The starting design is an antibody Fv modelled against S-adenosylmethionine decarboxylase proenzyme from candidate-phyla bacteria, and it sits across a patch of loops, strands and short helices. All structures and changes in binding described here are computed, and none is measured.

Target sequence: MREQALGRHLIVEVFDADPSLLNDAQALEQLLLDAARAAHATVIQSVFHQFSPYGVSGVVVIAESHLAIHTWPEYGYAAIDIFTCGPKMDLDAAIEVIRAGLGGRIFQIEIRRGQGVQSFQCAVGA

Starting design: VH: EVQLVESGGVVVQPGGSLRLSCAASGFTFSDVAMSWVRQAPGKGLEWVSLILPARGTTYYADSVKGRFTISRDNSKNSLYLQMSSLRAEDTALYYCASIKPFMSGFEREAEIVWGKGTTVTVSS VL: DIQMTQSPSSLSASVGDRVTITCQASQVIGEALNWYQQKPGKAPKLLIYDASTLQTGVPSRFSGSGSGTDFTFTISSLQPEDIATYYCQQTGTFTWTFGPGTKVDIK

The two are predicted to dock like this:
């Protein structure tokens, strides 16, 4: 079976997480850096912003694309996405780090991106 | 129109107890965080307590921890502050505030609404 | 708890003057800082959130800047209606802390 997707995009929802942790930009930055490392990603940089009066958005840029988070501490909820452009990343390991660090209940869906983009090039062979 | 009306402030003796109430109207009370902030006569603002909307997680200033309890009753659109072991330094105008953070639901602006306050006097 | 300081504690200025108030946090809070205006006998009013973002409806003569631990609030051209006490507030934790306030008067 030919793989023709350009990337894997994991959509993660975390429910019933600790509001204090969801409002802690430094802790969340460290958590996503740890998740990236557990997934064997090459970290390039990270940017995290703490909103007033509360809430955090952040992104970890990796050579393989990114991990991103946005939190609603008032609801104990975080939205996380992980995008990778190849099969080398261990997304299960990344999710386990996130689960262990945030607690709560996790719901996840994987979306394959760019499916079919390269199929035209496969037809060029003689 | 969003309105917050505090009540229950009275003169009380040191060591006494008192419950403040804050009646809310004009918004979906169950969706927002609520806070108490106090201001002693001639002094600055002092945050007292916060309660979050969903699971009702509470936070307290060190100065009141163990003595004050914040609670909410979403069915009555009401916020409460149960105060005990009152001290002279608890004398203040107590404000109720409703807080929508910048990233709450579809709202992209912080909105903080204050009541007019209710005066608590702890007379030694 | 995070301690906040403000400077000066009070000031007097003429209409049209530039007014600057500073605020310092005891630990890094990024940009999680609000500025409030409180007029005598009134509840506080939020002017600036996220250190530099003007609340809707607030005049453009008000501005804020800074990050980390050091923050500045500026009134570019003081008006008579700006007589008030101004407070900073850190929101980097759920145990919020206000600065002690800066009283601004017209001379």
């Amino acid at each position: 079976m030919r793989e023709q997707a350009l990337g894997r995009h994991l959509i993660v929802e975390v429910f019933d997480a600790d509001p204090s942790l969801l409002n802690d930009a430094q802790a969340l930055e460290q958590l996503l850096l740890d998740a990236a490392r557990a997934a064997h990603a090459t970290v390039i940089q990270s940017v995290f912003h703490q909103f007033s009066p509360y809430g955090v958005s952040g992104v970890v840029v990796i050579a393989e694309s990114h991990l991103a988070i946005h939190t609603w501490p008032e609801y104990g909820y975080a939205a996380i996405d992980i995008f990778t452009c190849g099969p080398k990343m261990d997304l299960d390991a990344a999710i386990e780090v996130i689960r262990a660090g945030l607690g709560g209940r996790i719901f996840q869906i994987e979306i394959r991106r760019g499916q079919g983009v390269q199929s035209f090039q496969c037809a060029v062979g003689a | 129109e969003v309105q917050l009306v505090e009540s229950g402030g009275v003169v009380v003796q040191p060591g006494g107890s008192l419950r403040l109430s804050c009646a809310a109207s004009g918004f979906t009370f169950s969706d927002v965080a609520m806070s108490w902030v106090r201001q002693a006569p001639g002094k600055g603002l002092e945050w007292v307590s916060l309660i979050l909307p969903a699971r009702g997680t509470t936070y307290y200033a060190d100065s009141v921890k163990g003595r004050f309890t914040i609670s909410r009753d979403n069915s009555k659109n009401s916020l409460y502050l149960q105060m005990s072991s009152l001290r002279a330094e608890d004398t203040a105008l107590y404000y109720c505030a409703s807080i929508k953070p910048f990233m709450s639901g579809f709202e992209r602006e912080a909105e903080i609404v204050w009541g007019k306050g209710t005066t608590v006097t702890v007379s030694s | 708890d995070i301690q906040m300081t403000q400077s000066p504690s009070s000031l007097s200025a003429s209409v049209g003057d530039r007014v600057t108030i500073t605020c310092q946090a005891s630990q890094v809070i990024g940009e999680a800082l609000n500025w409030y205006q409180q007029k005598p006998g009134k509840a506080p009013k939020l002017l600036i959130y996220d250190a530099s973002t003007l609340q809707t409806g607030v005049p453009s003569r008000f501005s804020g800047s800074g990050s980390g631990t050091d923050f500045t609030f500026t009134i570019s051209s003081l008006q008579p209606e700006d007589i008030a006490t101004y407070y900073c507030q850190q929101t980097g934790t759920f145990t919020w802390t206000f600065g002690p306030g800066t009283k601004v008067d017209i001379k």

Numbering runs sequentially along each chain. Binder residues carry VH or VL, and unprefixed residues are the target's. The target loop from Phe51 to Tyr54 lies at the centre of the site, with VL hydrogen bonding to Ser52 and both CDR3 loops against Pro53. CDR-H2 covers Pro19, Glu74 and Tyr75, while VL Phe94 reaches Pro19, Ser20, Asn23, Tyr54 and Pro73.

The first mutant combines VH p.Ala33Ser, VH p.Leu52Phe and VL p.Tyr49Leu, and its predicted affinity is higher than the starting design's. In CDR-H1, VH Ser33 replaces a packing contact on Tyr54 with a hydrogen bond. In CDR-H2, VH Phe52 keeps the leucine's contacts with Pro19 and Glu74 and extends to Tyr54 and Pro73, ring-shaped partners that suit an aromatic side chain. Framework VL Leu49 rests on Ser52, which the tyrosine only grazed. Elsewhere, VH Arg108 gains contact with Phe51 and a hydrogen bond to the Tyr54 backbone, while hydrogen bonds to Ser20 and His49 disappear. Fuller engagement of the central loop may explain the gain. All three mutations carry forward as the running best.

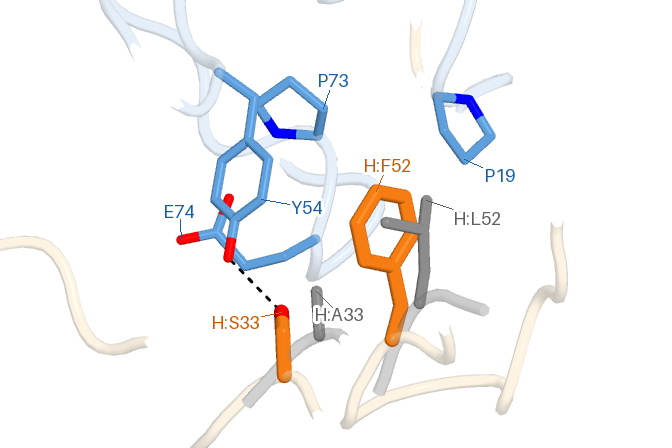
VH p.Leu52Phe and VH p.Ala33Ser are shown with old side chains in gray, new ones in orange, and target Pro19, Tyr54, Pro73 and Glu74 in blue. Throughout, dashed lines are the polar contacts of just the one model drawn; the discussion ignores those that don't recur across predictions.

With VH p.Ile99Ser and VL p.Phe94Val, predicted binding is far weaker. VH position 99, in CDR-H3, only skims Pro53 and Tyr54 with either side chain. In CDR-L3, VL Val94 keeps just Asn23 from the phenylalanine's broad footprint. The pose shifts, and the backbone of VL Gly92 loses its hydrogen bond to Gln50. Removing the ring is the likelier cause, though it is not tested alone.

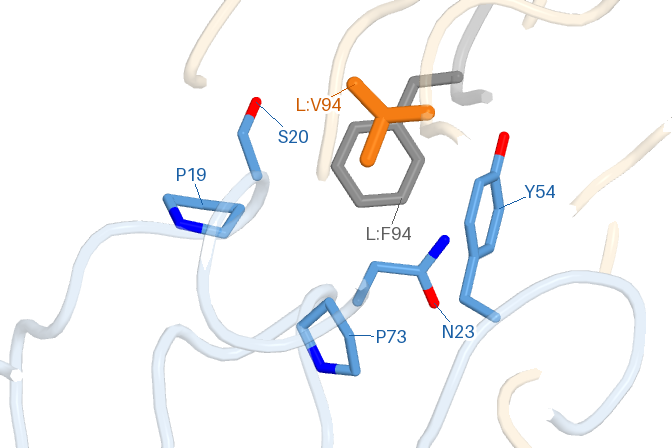
VL p.Phe94Val is shown with target Pro19, Ser20, Asn23, Tyr54 and Pro73.

A mutant carrying VH p.Phe52Arg, VL p.Ala32Asn and VL p.Asp50Met scores far below the running best. It cannot be placed reliably on the target, so its contacts are unknown. Plausible costs are a charged side chain where VH Phe52 met Pro19, Tyr54 and Pro73, and removal of the CDR-L2 aspartate that hydrogen bonds to the Ser52 backbone.

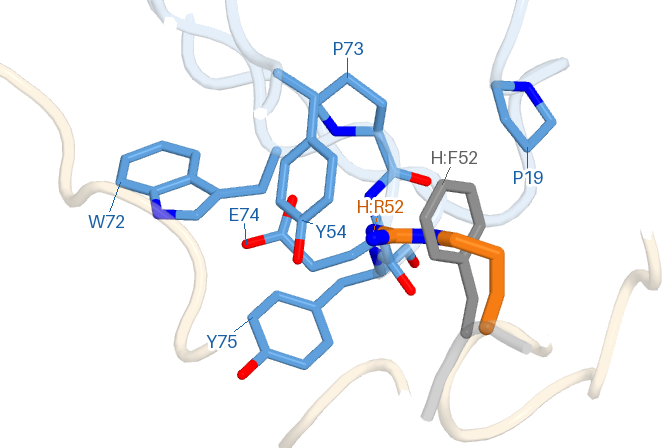
VH p.Phe52Arg is laid onto the earlier design's pose, beside target Pro19, Tyr54, Trp72, Pro73, Glu74 and Tyr75.

VH p.Phe52Tyr and VH p.Pro101Val together send computed binding sharply down. The tyrosine touches the same residues as the phenylalanine, and the CDR-H3 valine, like the proline, lies against Pro53 and Tyr54. The VL Gly92 hydrogen bond to Gln50 is lost, but the contacts do little to explain so large a drop.

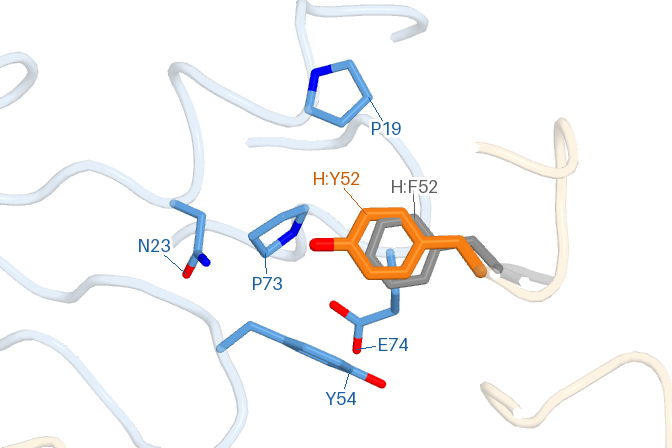
VH p.Phe52Tyr appears with target Pro19, Asn23, Tyr54, Pro73 and Glu74.

For VH p.Phe52Pro, VH p.Ala54Arg and VH p.Arg108Lys, predicted affinity is much lower, and no dependable binding geometry emerges. Proline removes the aromatic ring and may distort CDR-H2, while arginine adds bulk and charge where alanine met Tyr75. Lysine keeps the charge of VH Arg108 but may not reproduce its reach from CDR-H3 to Phe51 and the Tyr54 backbone.

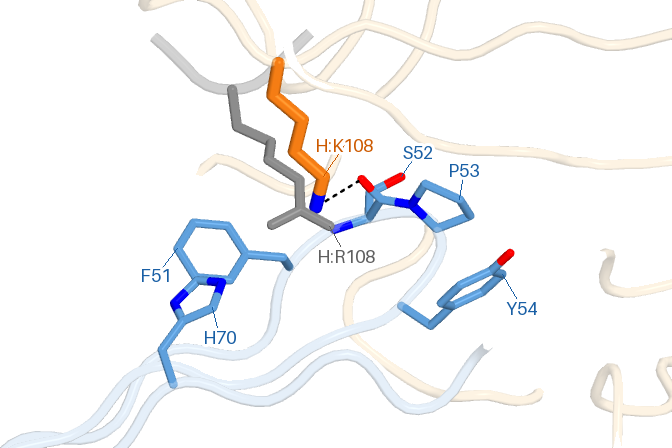
VH p.Arg108Lys is drawn with target Phe51, Ser52, Pro53, Tyr54 and His70.

Combining VH p.Phe52Asn, VL p.Glu31Tyr and VL p.Asn34Arg makes predicted binding far weaker. The modelled complex is too uncertain to read. In the running best, CDR-L1 meets His49 through VL Glu31 and hydrogen bonds to Ser52 through VL Asn34. Arginine may be too long for the latter spot, and a small amide probably cannot replace the VH Phe52 ring.

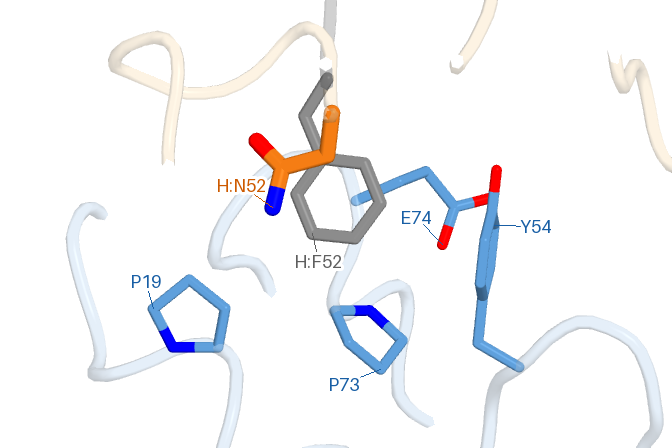
VH p.Phe52Asn is shown beside target Pro19, Tyr54, Pro73 and Glu74.

The mutant with VH p.Phe52Val, VL p.Asn34Ile and VL p.Phe94Asn scores about level with the running best, which stays in place. VH Val52 retains only Pro19 and Glu74, and VL Ile34 touches Ser52 without a hydrogen bond. VL Asn94 gives up most of the ring's packing but hydrogen bonds to Asn23 and the Ser20 backbone, and VH Tyr59 also bonds to that backbone. These polar gains may offset the losses, suggesting that this helix can be engaged in more than one way.

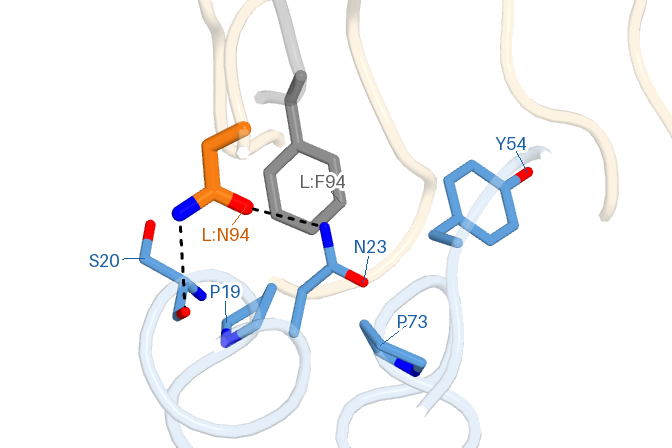
VL p.Phe94Asn appears with target Pro19, Ser20, Asn23, Tyr54 and Pro73.

With VH p.Phe52Lys, VL p.Glu31Thr and VL p.Asp50Gln, computed binding goes down steeply. There is no trustworthy pose to inspect. As in the earlier VH Arg52 mutant, a positive charge replaces the ring while the aspartate facing the Ser52 backbone is removed, so these two possible costs cannot be separated.

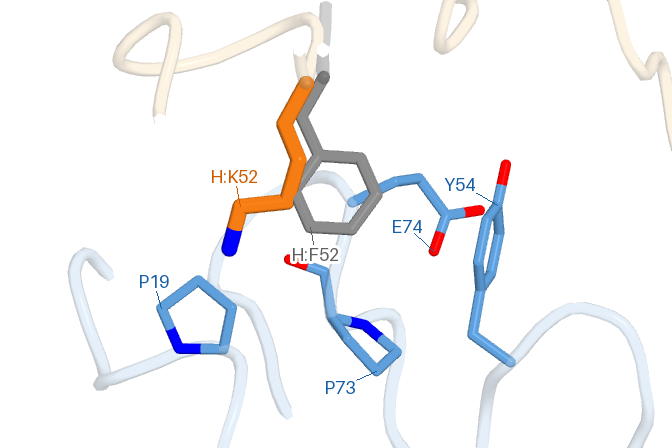
VH p.Phe52Lys is overlaid on the earlier design's pose, with target Pro19, Tyr54, Pro73 and Glu74.

Pairing VH p.Ser33Leu with VL p.Gly92Asn gives much lower predicted affinity, and the placement of the Fv is unresolved. Leucine cannot make the serine's hydrogen bond to Tyr54 and may crowd that ring. VL Gly92 bonds to Gln50 through its backbone, which asparagine could in principle also do, so its share of the loss is unclear.

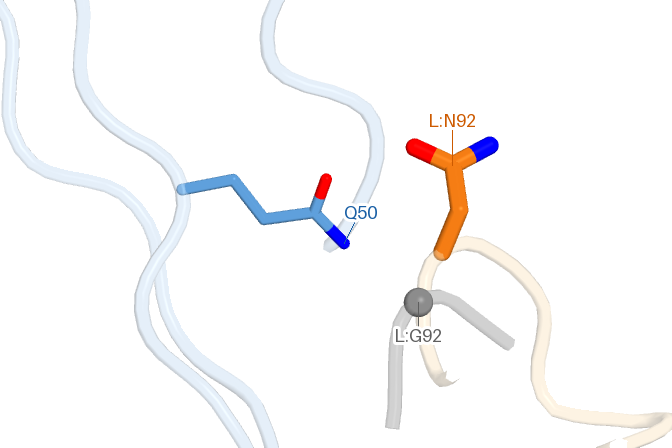
VL p.Gly92Asn is drawn beside target Gln50.

Pairing VL p.Ala32Val with VL p.Gly92Tyr gives stronger predicted binding. Where alanine only brushed Ser52, VL Val32 in CDR-L1 sits against both Gln50 and Ser52. VL Tyr92 in CDR-L3 keeps the backbone hydrogen bond to Gln50 and adds packing against it. Both larger side chains appear to fill unused space beside this strand without sacrificing existing contacts. This mutant becomes the running best.

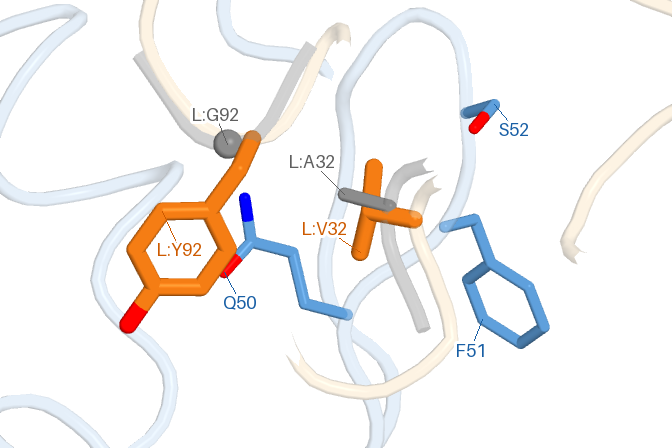
VL p.Gly92Tyr and VL p.Ala32Val are shown with target Gln50, Phe51 and Ser52.

A mutant bearing VH p.Ala54Gln, VH p.Pro101Trp and VL p.Tyr92Leu scores below the new running best. VH Gln54 still meets Tyr75 but loses the alanine's backbone-to-backbone hydrogen bond with Glu74. VH Trp101 keeps Pro53, trades Tyr54 for Trp72 and hydrogen bonds to Glu74. VL Leu92 adds a backbone bond to Asn23 but no longer lies against Gln50. The new bonds seem not to repay the lost contacts or the tryptophan's bulk.

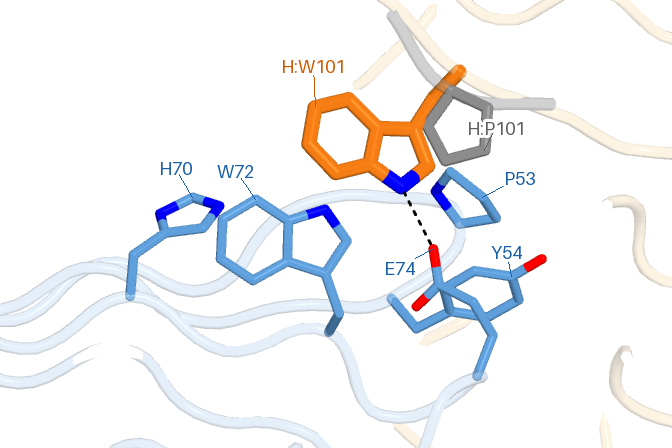
VH p.Pro101Trp appears with target Pro53, Tyr54, His70, Trp72 and Glu74.

Under VH p.Thr57Pro and the reversions VL p.Leu49Tyr and VL p.Tyr92Gly, computed binding goes down. VH Pro57 in CDR-H2 makes firmer contact with Pro19, but the reversions give up packing on Ser52 and Gln50. VH Ala54 and VH Arg55 also lose their target contacts, perhaps because proline reshapes their loop. Either chain could account for the decline.

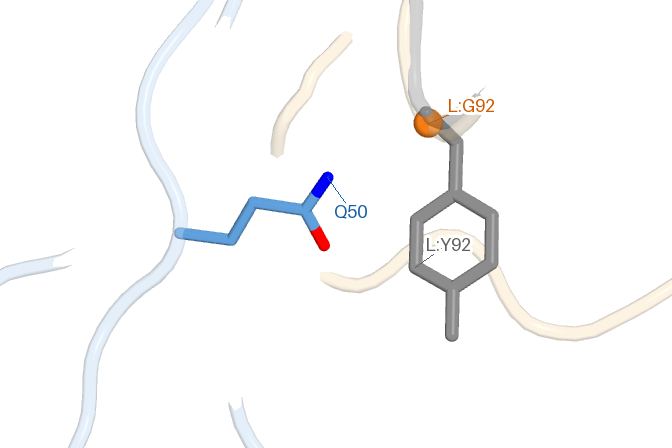
VL p.Tyr92Gly is shown beside target Gln50.

VH p.Pro53Lys, VH p.Arg108Asn and VL p.Asn34Ser leave predicted affinity far lower, without a credible model of the complex. Each replaces a residue that touches the target. VH Pro53 lies on Glu74 and Tyr75, VH Arg108 spans Phe51 and the Tyr54 backbone, and VL Asn34 bonds to Ser52. The shorter asparagine and serine may fail to reach those partners.

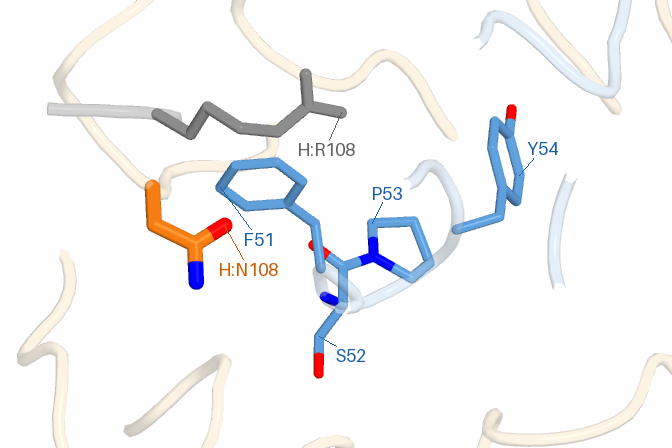
VH p.Arg108Asn is drawn with target Phe51, Ser52, Pro53 and Tyr54.

For VH p.Asp31Leu with VH p.Pro53Leu, predicted binding is much weaker. VH Leu31 in CDR-H1 preserves the backbone hydrogen bond to Tyr75. VH Leu53 keeps Tyr75 but loses Glu74, and VH Arg55 comes away from Asp16. The proline's rigidity may help hold CDR-H2 against this helix, although a cost from removing the aspartate cannot be excluded.

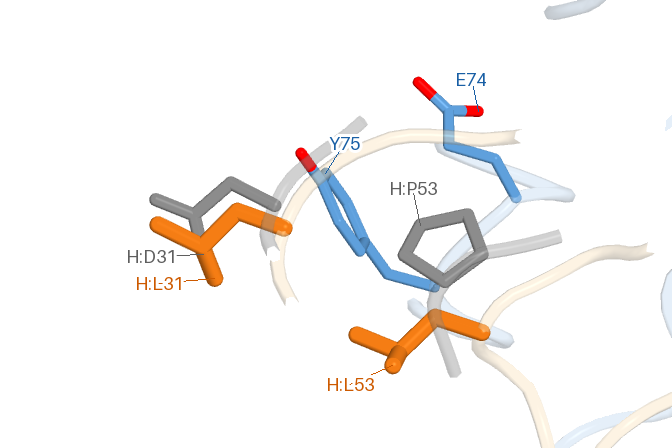
VH p.Pro53Leu and VH p.Asp31Leu appear with target Glu74 and Tyr75.

The combination of VH p.Arg55Gly and VH p.Met103Pro scores far below the running best. Glycine drops the arginine's contact with Asp16, and VH Pro103 merely grazes His70, where the methionine had no stable partner. VH Ala54 also leaves Glu74 and Tyr75, and VH Arg108 loses its hydrogen bond. Glycine loosens a backbone and proline restricts it, so altered shapes of CDR-H2 and CDR-H3 are a reasonable explanation.

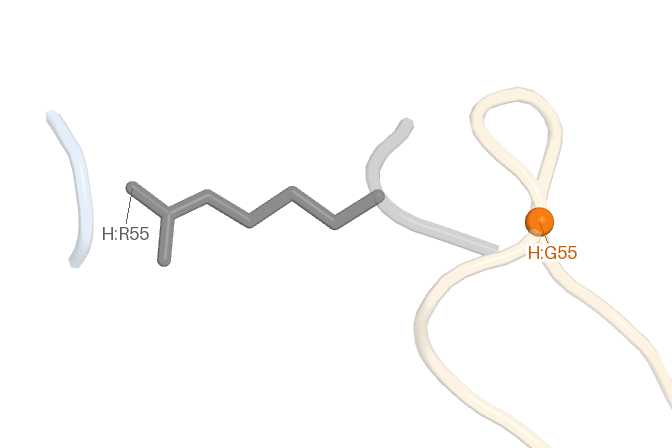
VH p.Arg55Gly is shown with the old binder laid onto the new pose and no target residue near enough to draw.

With VH p.Ala54Leu, VH p.Pro101Thr and VH p.Ala110Val, computed binding goes up. VH Leu54 stays against Tyr75, though the backbone bond to Glu74 is lost. VH Thr101 keeps Pro53, gives up Tyr54 and hydrogen bonds to Glu74. VH Val110 reaches Pro53 from a CDR-H3 position that had no consistent contact. Meanwhile, VH Ile99 leaves Pro53 and VH Phe52 leaves Pro73. Threonine may suit its spot by offering the donor that valine lacks without tryptophan's bulk, but no mutant isolates it. All three mutations are kept.

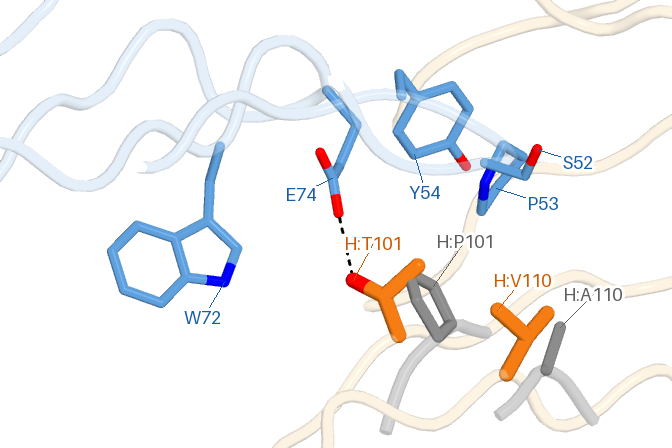
VH p.Pro101Thr and VH p.Ala110Val are drawn with target Ser52, Pro53, Tyr54, Trp72 and Glu74.

This mutant is the overall best, with a confidently modelled interface and predicted affinity far higher than the starting design's. It carries VH p.Ala33Ser, p.Leu52Phe, p.Ala54Leu, p.Pro101Thr and p.Ala110Val, together with VL p.Ala32Val, p.Tyr49Leu and p.Gly92Tyr.

Final design: VH: EVQLVESGGVVVQPGGSLRLSCAASGFTFSDVSMSWVRQAPGKGLEWVSLIFPLRGTTYYADSVKGRFTISRDNSKNSLYLQMSSLRAEDTALYYCASIKTFMSGFEREVEIVWGKGTTVTVSS VL: DIQMTQSPSSLSASVGDRVTITCQASQVIGEVLNWYQQKPGKAPKLLILDASTLQTGVPSRFSGSGSGTDFTFTISSLQPEDIATYYCQQTYTFTWTFGPGTKVDIK

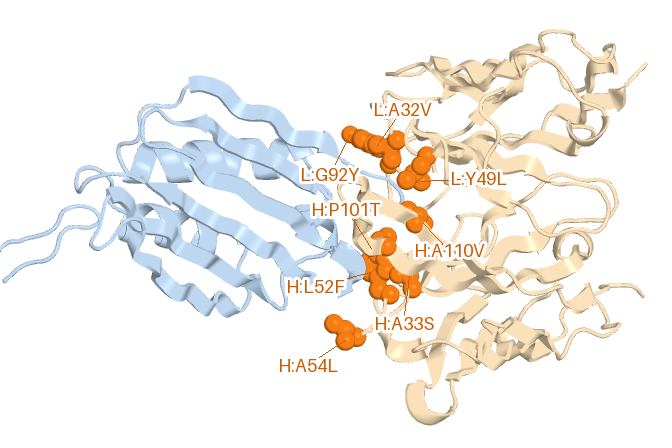
The whole final complex is shown with the target in pale blue, the binder in pale orange and side chains that differ from the start as orange spheres.

The predictions favor a binder that surrounds the target from Gln50 to Tyr54, although every mutant changes several positions and individual preferences remain inferences. Ser52 takes hydrogen bonds from short polar side chains at VL Asn34, VL Asp50 and VL Thr91, while VL Val32, VL Leu49 and VL Tyr92 fill the space around it and Gln50. Pro53 suits nonpolar partners such as VH Val110 and VL Trp96. Tyr54 pairs with a small hydroxyl at VH Ser33 and, through its backbone, with the long VH Arg108.

Around that core, the predictions favor phenylalanines at VH 52 and VL 94 bridging Pro19 and Tyr54, a compact donor at VH 101 facing Glu74, and nonpolar VH Pro53 and VH Leu54 against Tyr75. Valine at VH 52 with a hydrogen-bonding asparagine at VL 94 is tolerated in one combination. Changes to avoid, judging by the mutants with weaker predicted binding, are charged or polar residues or proline at VH 52, added bulk at VH 33 or VH 101, and valine at VL 94. The same caution applies to replacing VH Pro53, VH Arg108 or VL Asp50, and to introducing glycine or proline into the VH loops that face the target.